# Nanobody design against an IraD/Gp25-like domain-containing protein

Target, an IraD/Gp25-like domain-containing protein: MALKLNLNTRDLEFDNSMHLKIANKTEDVQQRLILKTELMKGEWFLDKNEGIPWKEIFSETGEDQIRMAKTAIRDMLNNDKGVIEIKELNIYQDLTKNSLNINFKVIATDENEYTIEVSKRG

Starting nanobody, numbered sequentially along the chain: QVQLVESGGALVQPGGSLRLSCAASGFTVSDNNMRWYRQAPGKEREWVAGMGYERGRKSYEDSVKGRFTISRDDARNTVYLQMNSLKPEDTAVYYCNVYLSSDYWGQGTQVTVSS

The predicted pose of the binder on its target:
Amino acid sequence: MALKLNLNTRDLEFDNSMHLKIANKTEDVQQRLILKTELMKGEWFLDKNEGIPWKEIFSETGEDQIRMAKTAIRDMLNNDKGVIEIKELNIYQDLTKNSLNINFKVIATDENEYTIEVSKRG
Amino acid sequence: QVQLVESGGALVQPGGSLRLSCAASGFTVSDNNMRWYRQAPGKEREWVAGMGYERGRKSYEDSVKGRFTISRDDARNTVYLQMNSLKPEDTAVYYCNVYLSSDYWGQGTQVTVSS
């Protein structure tokens, strides 16, 4: 059971009675994978190995940057207990914003397909 | 000192099999994401397979899926790549890789698939 996040603001959501919302199963999978994709390595005090080495990724350029980002995303997905298969993984550079657009599809343990889209700024 | 030493590369005929080994020191392989890359002449280094830490899953580049298997022996602190049904396009130098505070690579081991 997971609390519902507003994925634009990253704040917890409340219902009309000001009680915290609970994410449904689909939202739980999407929220979790979005947050893990955005998490910088070293930010989680309980597990310093959690997160993606975004500082090192953004210090690279061109194909090396894309290669490192793809590798990090595959690692994260291989360690997520709710993911059983990676279907697609596409990463595109936006040099004008110094950002990476990350798009991947997975099969979760409920056998449903989920699409995750994240834009990570450097 | 972190060190990765690959071995097991050889010349084999198409359809053959090889098992590559990556002996690791200076860190525990079961605590880290372990990966295999390869680099063919004139090409960029490409990811081949990855293995999550502890009970993590394995994943593979599409062209090797079903033919290659990544595994590890925690007691020997060693990662393996079992390569079956080898094809000429699998010819490359194969590298073991880990990210700790930075990327670490082994020296590589040459695999050549030729008649």
């Amino acid at each position: 059971m997971a609390l519902k996040l507003n994925l634009n603001t990253r704040d917890l959501e409340f219902d009309n009675s000001m009680h915290l919302k609970i994410a449904n199963k689909t939202e739980d999978v999407q929220q979790r994978l979005i947050l893990k994709t955005e998490l910088m390595k070293g930010e989680w005090f309980l597990d310093k190995n959690e997160g993606i080495p975004w500082k090192e990724i953004f210090s690279e350029t061109g194909e090396d940057q894309i290669r490192m980002a793809k590798t990090a995303i595959r690692d994260m997905l291989n360690n997520d207990k709710g993911v059983i298969e990676i279907k697609e993984l596409n990463i595109y550079q936006d040099l004008t914003k110094n950002s990476l657009n990350i798009n991947f599809k997975v099969i979760a343990t409920d056998e449903n397909e989920y699409t995750i889209e994240v834009s990570k700024r450097g | 000192q972190v060190q990765l030493v690959e071995s097991g590369g050889a010349l084999v005929q198409p359809g053959g099999s090889l098992r590559l080994s990556c002996a690791a020191s200076g860190f525990t392989v079961s605590d880290n994401n372990m990966r295999w890359y390869r680099q063919a002449p004139g090409k960029e280094r490409e990811w081949v397979a990855g293995m999550g830490y502890e009970r993590g899953r394995k994943s593979y580049e599409d062209s090797v899926k079903g033919r290659f298997t990544i595994s590890r022996d925690d007691a020997r602190n060693t990662v393996y790549l079992q390569m079956n049904s080898l094809k000429p396009e699998d010819t490359a130098v194969y590298y073991c890789n880990v990210y700790l505070s930075s990327d670490y690579w082994g020296q590589g081991t040459q695999v050549t698939v030729s008649s």

All structures and changes in binding are computational predictions, unconfirmed by measurement.

## CDR1, CDR2 and their neighbours

Trial 1, p.Gly52Asp/p.Tyr53His/p.Ser59Ile/p.Tyr99Asp, leaves the nanobody a weaker predicted binder than the starting baseline. In the baseline's CDR2, Gly52 grazes target Asn78 and Asn79, Tyr53 rests on Asn79, and Ser59 hydrogen-bonds to Asn78. CDR3 Tyr99 meets target Pro53 and Glu56. The variant cannot be placed reliably, so the cause is unresolved.

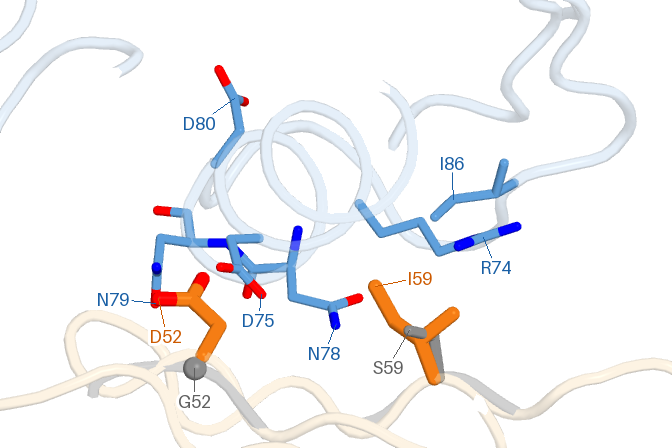
Replacements p.Ser59Ile/p.Gly52Asp overlaid on the baseline pose, with old side chains gray, new ones orange, and target residues, including Asn78 and Asn79, blue. Dashes in these pictures mark polar contacts in a single prediction; a bond that most other predictions lack is treated as absent in the text.

In trial 2, p.Arg35His is predicted to enhance affinity compared with the baseline. This CDR1 position keeps its packing against target Thr71 and trades a salt bridge to target Asp75 for a hydrogen bond, while binder Arg57 loses its packing against target Lys81. The compact histidine may fit against the helix better than a long, flexible arginine. His35 is carried forward.

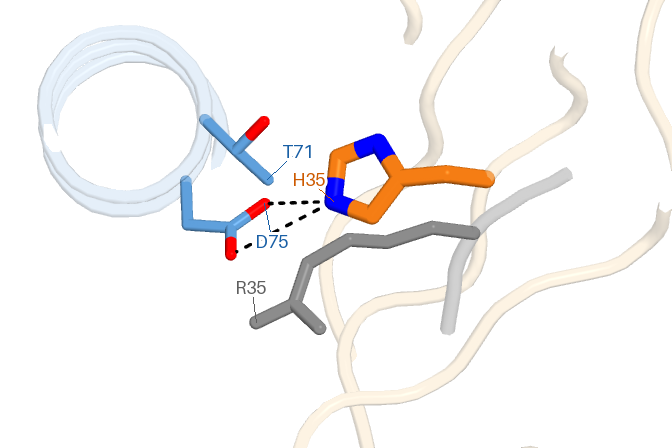
Replacement p.Arg35His beside target Thr71 and Asp75.

For trial 3, p.Asn33Leu/p.Tyr53Glu, the prediction is, in short, far worse. Baseline Asn33 in CDR1 lies against target Asp75 and hydrogen-bonds to Asn79, which binder Tyr53 also contacts. Leucine cannot make that side-chain bond, a plausible cost, but the variant has no dependable pose to confirm it.

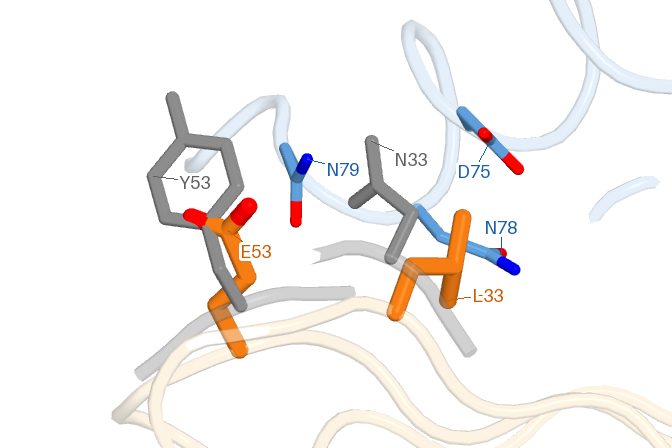
Replacements p.Asn33Leu/p.Tyr53Glu near target Asp75, Asn78 and Asn79.

Trial 4, p.Asn33Arg/p.Tyr53Asn/p.Gly56Ala/p.Ser59Asn, is expected to leave the nanobody binding much less tightly. The original residues all lie by target Asn78 or Asn79, with CDR2 Gly56 only brushing them. Larger side chains at binder positions 33 and 56 might crowd this polar patch, although the variant's placement is too uncertain to tell.

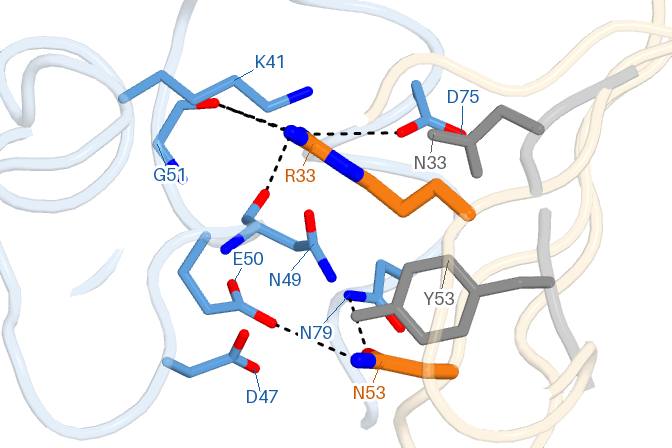
Replacements p.Asn33Arg/p.Tyr53Asn with target residues including Lys41, Glu50, Asp75 and Asn79.

Following p.His35Arg/p.Gly52Ile/p.Gly56Asp/p.Asp103Ser in trial 5, the modelled complex shows severely impaired binding. The set removes binder His35, which bonds to target Asp75, and CDR3 Asp103, which pairs with target Arg67. It also adds side chains at CDR2 glycines near target Asn78. No reliable pose emerges, and the effects cannot be separated.

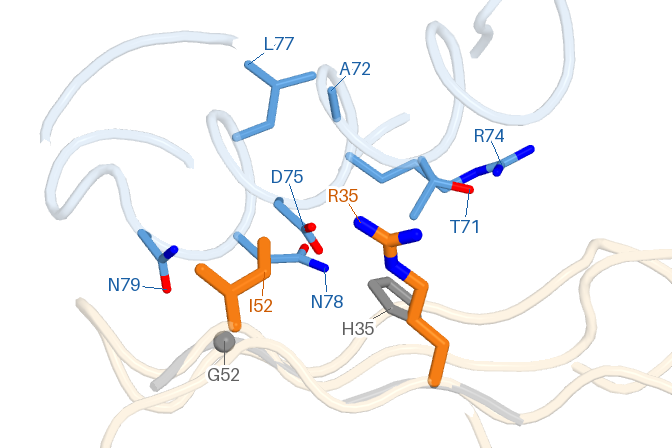
Replacements p.His35Arg/p.Gly52Ile overlaid on the baseline pose near target Thr71, Asp75 and Asn78.

## The CDR3 contacts

Trial 6, p.Tyr99Ser, leaves the nanobody a much weaker predicted binder. The baseline tyrosine rests against target Pro53, a favourable pairing of aromatic and proline rings. Serine is probably too small to replace that contact in this version of the loop, and the variant finds no convincing position on the target.

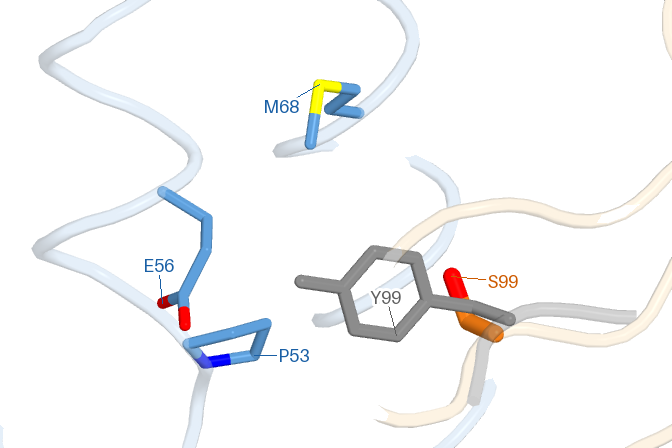
Replacement p.Tyr99Ser with target Pro53, Glu56 and Met68.

In trial 7, p.Asp103Thr is predicted to reduce affinity relative to the baseline. The aspartate forms a salt bridge with target Arg67, whereas the neutral threonine only skims target Met68. Binder Tyr99 gains packing against target Lys41, apparently too little to repay the lost charge pair.

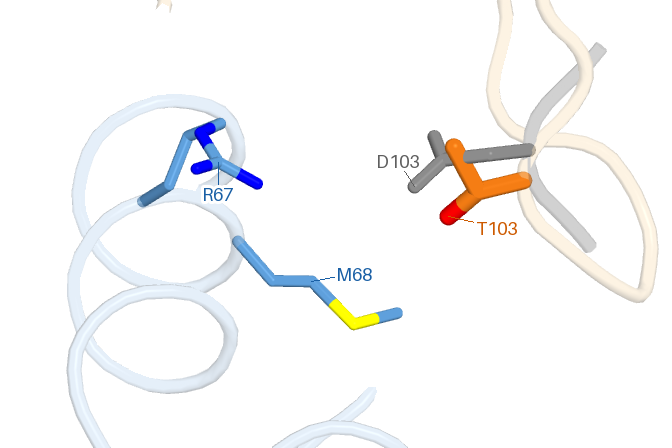
Replacement p.Asp103Thr beside target Arg67 and Met68.

## CDR2 at target Asn78 and Asn79

In a word, the predicted effect of p.Tyr53Glu in trial 8 is neutral. Both residues lie against target Asn79 and hydrogen-bond to it through their backbone, which suggests that the side chain matters little here. It also points to p.Asn33Leu as the likelier liability in trial 3. The baseline keeps Tyr53.

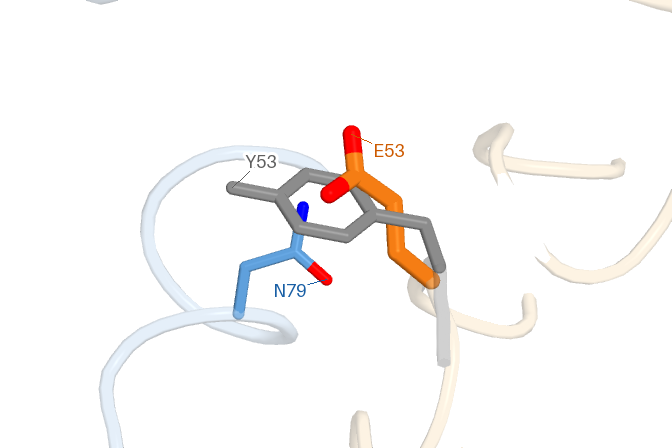
Replacement p.Tyr53Glu beside target Asn79.

Trial 9, p.Gly52Tyr/p.Ser102Pro, is expected to leave the nanobody binding more tightly. Where glycine hardly reaches the target, Tyr52 packs against target Asp75 and Asn78 and hydrogen-bonds to the latter. Binder Ser59 loses its own bond to Asn78, and binder Glu54 gains packing against target Lys81. CDR3 position 102 makes no lasting contact before or after, so the tyrosine is the more visible explanation, though proline could help by stiffening the loop. Both enter the baseline.

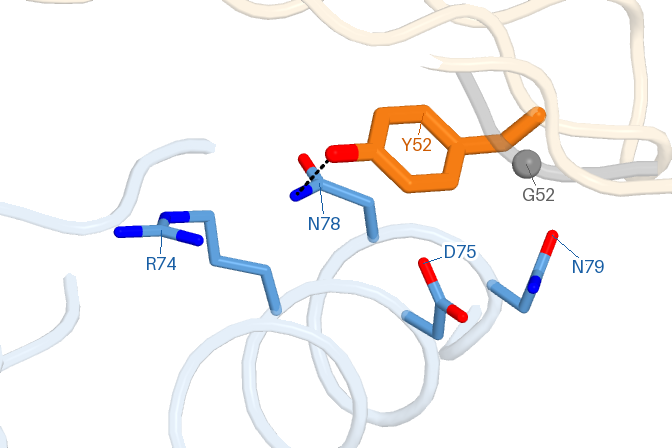
Replacement p.Gly52Tyr among target Arg74, Asp75, Asn78 and Asn79.

Following p.Ser59His in trial 10, the complex shows greatly impaired predicted binding. Serine now only brushes target Asn78, while histidine packs against it and hydrogen-bonds to it. Binder Arg57 also gains a bond to the backbone of target Ile84. These added contacts do not explain the loss.

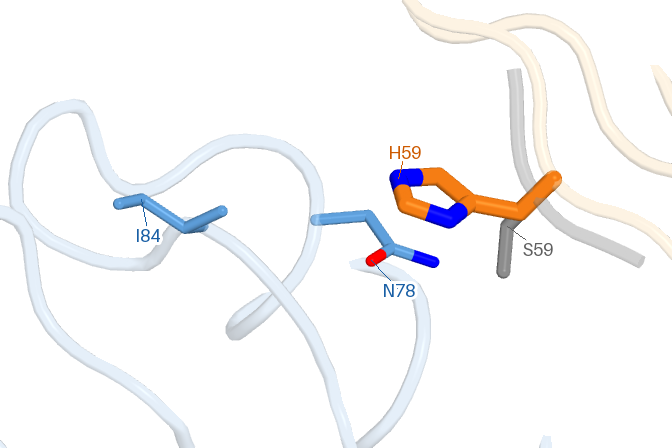
Replacement p.Ser59His with target Asn78 and Ile84.

## CDR3 and the helical face

Trial 11, p.Ser101Gly, leaves the nanobody an about equally good predicted binder. This CDR3 serine only grazes target Lys41 and Glu56, and glycine makes no persistent contact, so there seems little to lose. The baseline is unchanged.

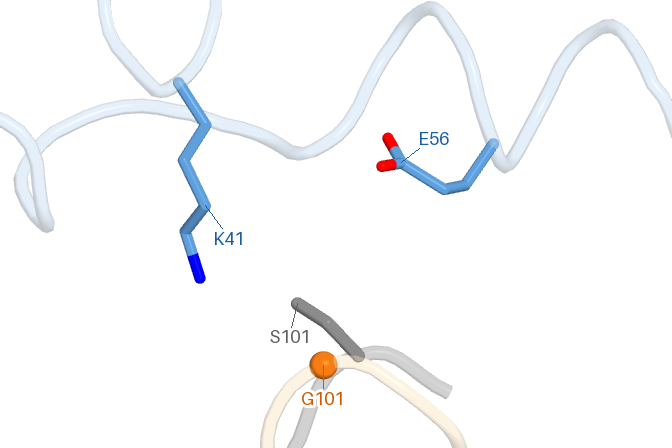
Replacement p.Ser101Gly near target Lys41 and Glu56.

In trial 12, p.His35Arg/p.Tyr52Ile/p.Tyr99Ser/p.Asp103Ser is predicted to reduce affinity sharply. In the baseline, His35, Tyr52 and Tyr99 hydrogen-bond to target Asp75, Asn78 and Glu56 respectively, while Asp103 at this stage merely skims target Met68. Losing several packed rings at once may be why the variant has no trustworthy pose.

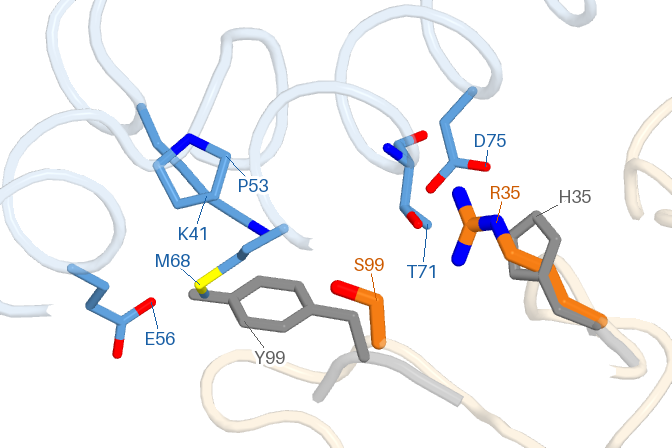
Replacements p.Tyr99Ser/p.His35Arg overlaid on the baseline pose near target Pro53, Glu56, Thr71 and Asp75.

For trial 13, p.Tyr53Glu/p.Tyr99Ser/p.Leu100Gly/p.Ser101Gly, the one-word prediction is better. Binder position 99 leaves target Pro53 and Glu56 and, as serine, hydrogen-bonds to target Asp75. Gly100 bonds through its backbone to target Lys41, where leucine has no stable contact, and Gly101 brushes target Met68. Glu53 makes a backbone bond to target Asn79 in place of the tyrosine's packing.

The contrast with trial 6 suggests that the flexible glycines let CDR3 take a shape in which Ser99 is useful, although other positions differ too. All four replacements are carried forward.

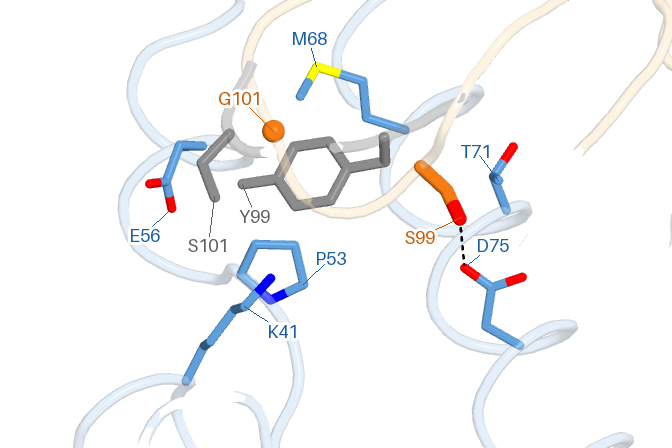
Replacements p.Tyr99Ser/p.Ser101Gly with target residues including Lys41, Pro53, Met68 and Asp75.

## CDR2 and the target backbone

Trial 14, p.Tyr52Phe/p.Glu53Ser/p.Arg57Leu/p.Asp103Arg, is expected to leave the nanobody binding less tightly. Phe52 lacks the tyrosine's hydroxyl and loses the bond to target Asn78, and Leu57 cannot reproduce arginine's bonds to the backbone of target Asn78 and Val83. Ser53 loses target Asn79, while charge reversal at binder position 103 removes the salt bridge to target Arg67. The pose shifts, and new contacts with target Phe45, Lys48 and Arg67 apparently do not compensate.

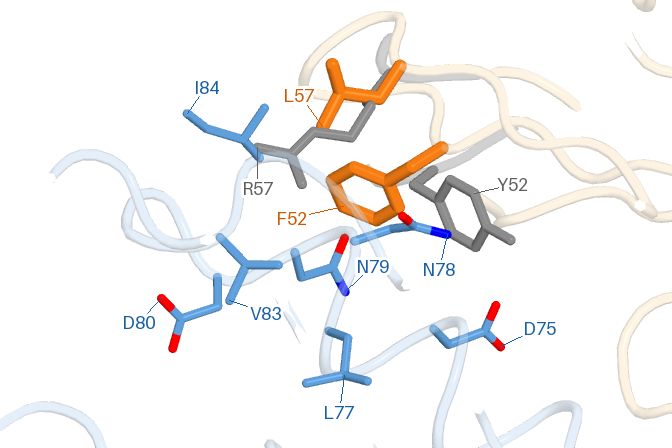
Replacements p.Tyr52Phe/p.Arg57Leu near target Asp75, Asn78, Asn79 and Val83.

Following p.Tyr52Asp/p.Arg57His in trial 15, the modelled complex shows heavily impaired binding. Baseline Tyr52 and Arg57 both pack against target Asn78 and hydrogen-bond to it. Neither shorter residue holds any contact, and the nanobody adopts a different pose, suggesting that the original pair anchors CDR2.

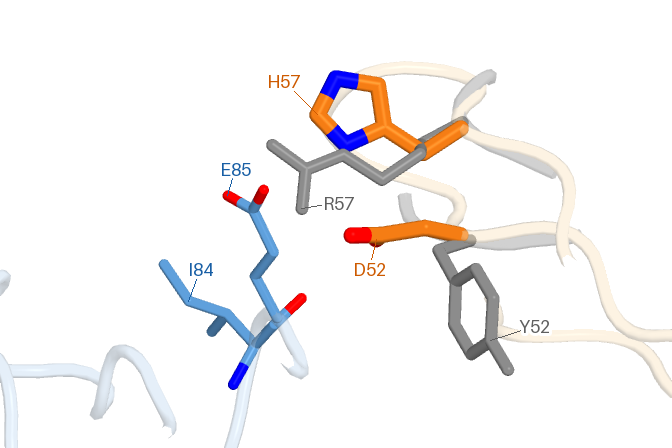
Replacements p.Arg57His/p.Tyr52Asp near target Ile84 and Glu85, with the baseline overlaid on the new pose.

## The loops around target Asp75 and Lys41

Trial 16, p.Ser99Tyr, leaves the nanobody a far weaker predicted binder. The restored ring lies against target Pro53, Thr71 and Ala72, but the serine's bond to target Asp75 disappears, as does the bond from binder Gly100 to target Lys41. Read with trial 6, this implies that the preferred residue at position 99 depends on its surroundings, with the glycine-rich loop favouring serine.

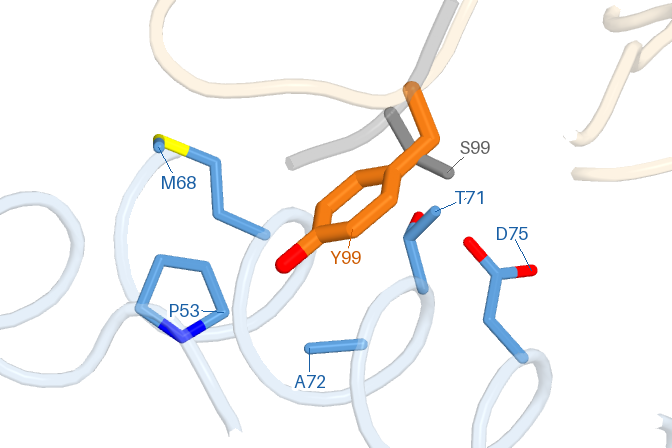
Replacement p.Ser99Tyr among target Pro53, Thr71, Ala72 and Asp75.

In trial 17, p.His35Arg/p.Tyr52Gly/p.Glu54Asp/p.Gly100Leu is predicted to reduce affinity greatly. The set reverses adopted replacements that contact target Asp75, Asn78 and Lys41. It also shortens CDR2 Glu54, which lies against target Asn79 and Lys81. The variant cannot be positioned with confidence, and no single replacement can be blamed.

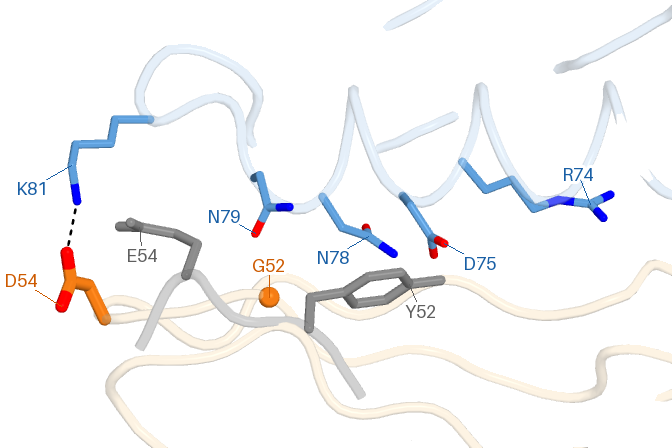
Replacements p.Tyr52Gly/p.Glu54Asp near target Asp75, Asn78, Asn79 and Lys81.

Summed up in a word, the prediction for trial 18, p.Glu54Asp/p.Arg57Lys/p.Ser99Ile/p.Gly100Pro, is worse. Lys57 still bonds to target Asn78 and Val83, but Asp54 loses target Asn79 and Lys81, and the nonpolar Ile99 loses target Asp75. Pro100 rests on target Pro53 instead of bonding to Lys41. Binder Glu53 and Asp103 also lose their polar links, so the cost may be spread across both loops.

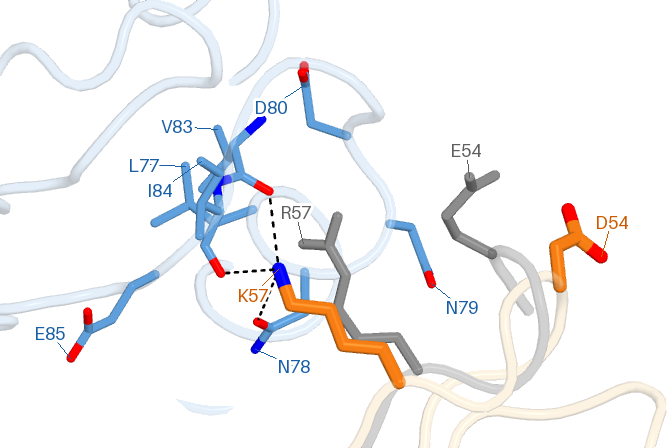
Replacements p.Arg57Lys/p.Glu54Asp near target Asn78, Asn79, Val83 and Ile84.

Trial 19, p.Asn33Val/p.Ser99Arg, is expected to leave the nanobody binding far less tightly. Baseline Asn33 and Ser99 both meet target Asp75, and Asn33 also bonds to target Asn79. Valine has no polar side chain, and arginine may be too bulky despite its complementary charge. With no credible pose, both explanations remain tentative.

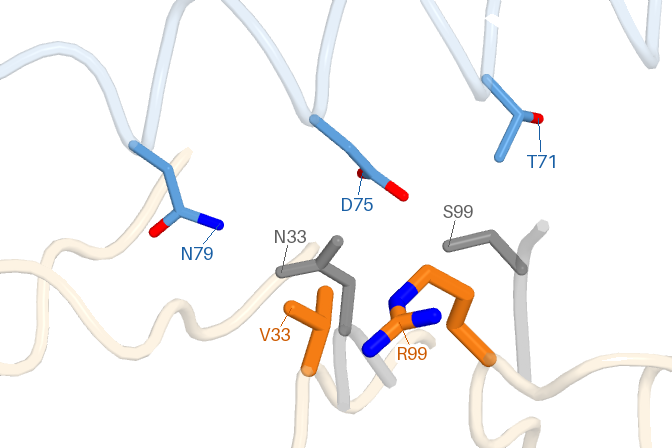
Replacements p.Asn33Val/p.Ser99Arg with target Thr71, Asp75 and Asn79.

## The whole interface

The best design is the product of trial 13, carrying p.Arg35His/p.Gly52Tyr/p.Tyr53Glu/p.Tyr99Ser/p.Leu100Gly/p.Ser101Gly/p.Ser102Pro. It is predicted to bind far better than the starting nanobody, and its interface is modelled with moderate confidence.

Final nanobody: QVQLVESGGALVQPGGSLRLSCAASGFTVSDNNMHWYRQAPGKEREWVAGMYEERGRKSYEDSVKGRFTISRDDARNTVYLQMNSLKPEDTAVYYCNVSGGPDYWGQGTQVTVSS

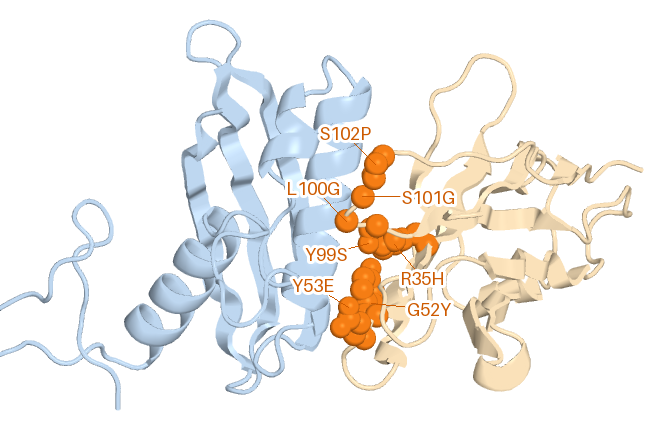
The final complex, with the target pale blue, the binder pale orange, and side chains that differ from the start as orange spheres.

The predictions favour a binder that surrounds target Asp75, Asn78 and Asn79 with hydrogen-bonding groups of suitable size. On the binder, these are compact polar residues at Asn33, His35 and Ser99, a hydroxyl-bearing ring at Tyr52, and a long donor at Arg57 that reaches the target backbone. Binder Glu54 adds contact with target Asn79 and Lys81, while binder position 53 works through its backbone and accepts tyrosine or glutamate.

Further along the helix, the models prefer an acidic residue at binder position 103, opposite target Arg67. The binder's framework residues Tyr37, Glu44, Trp47 and Trp105 also lie against this helix, though no trial tests them. In CDR3, Ser99 is favoured in the design that also carries Gly100 and Gly101, whereas the original loop prefers tyrosine.

The predictions disfavour histidine at binder position 59, loss of the charge at 103, and arginine in place of His35. Combinations that replace Asn33, Tyr52 or Arg57 also fare poorly. Extra contacts alone are an unreliable guide, since both His59 and the restored Tyr99 add packing yet sharply lower predicted affinity.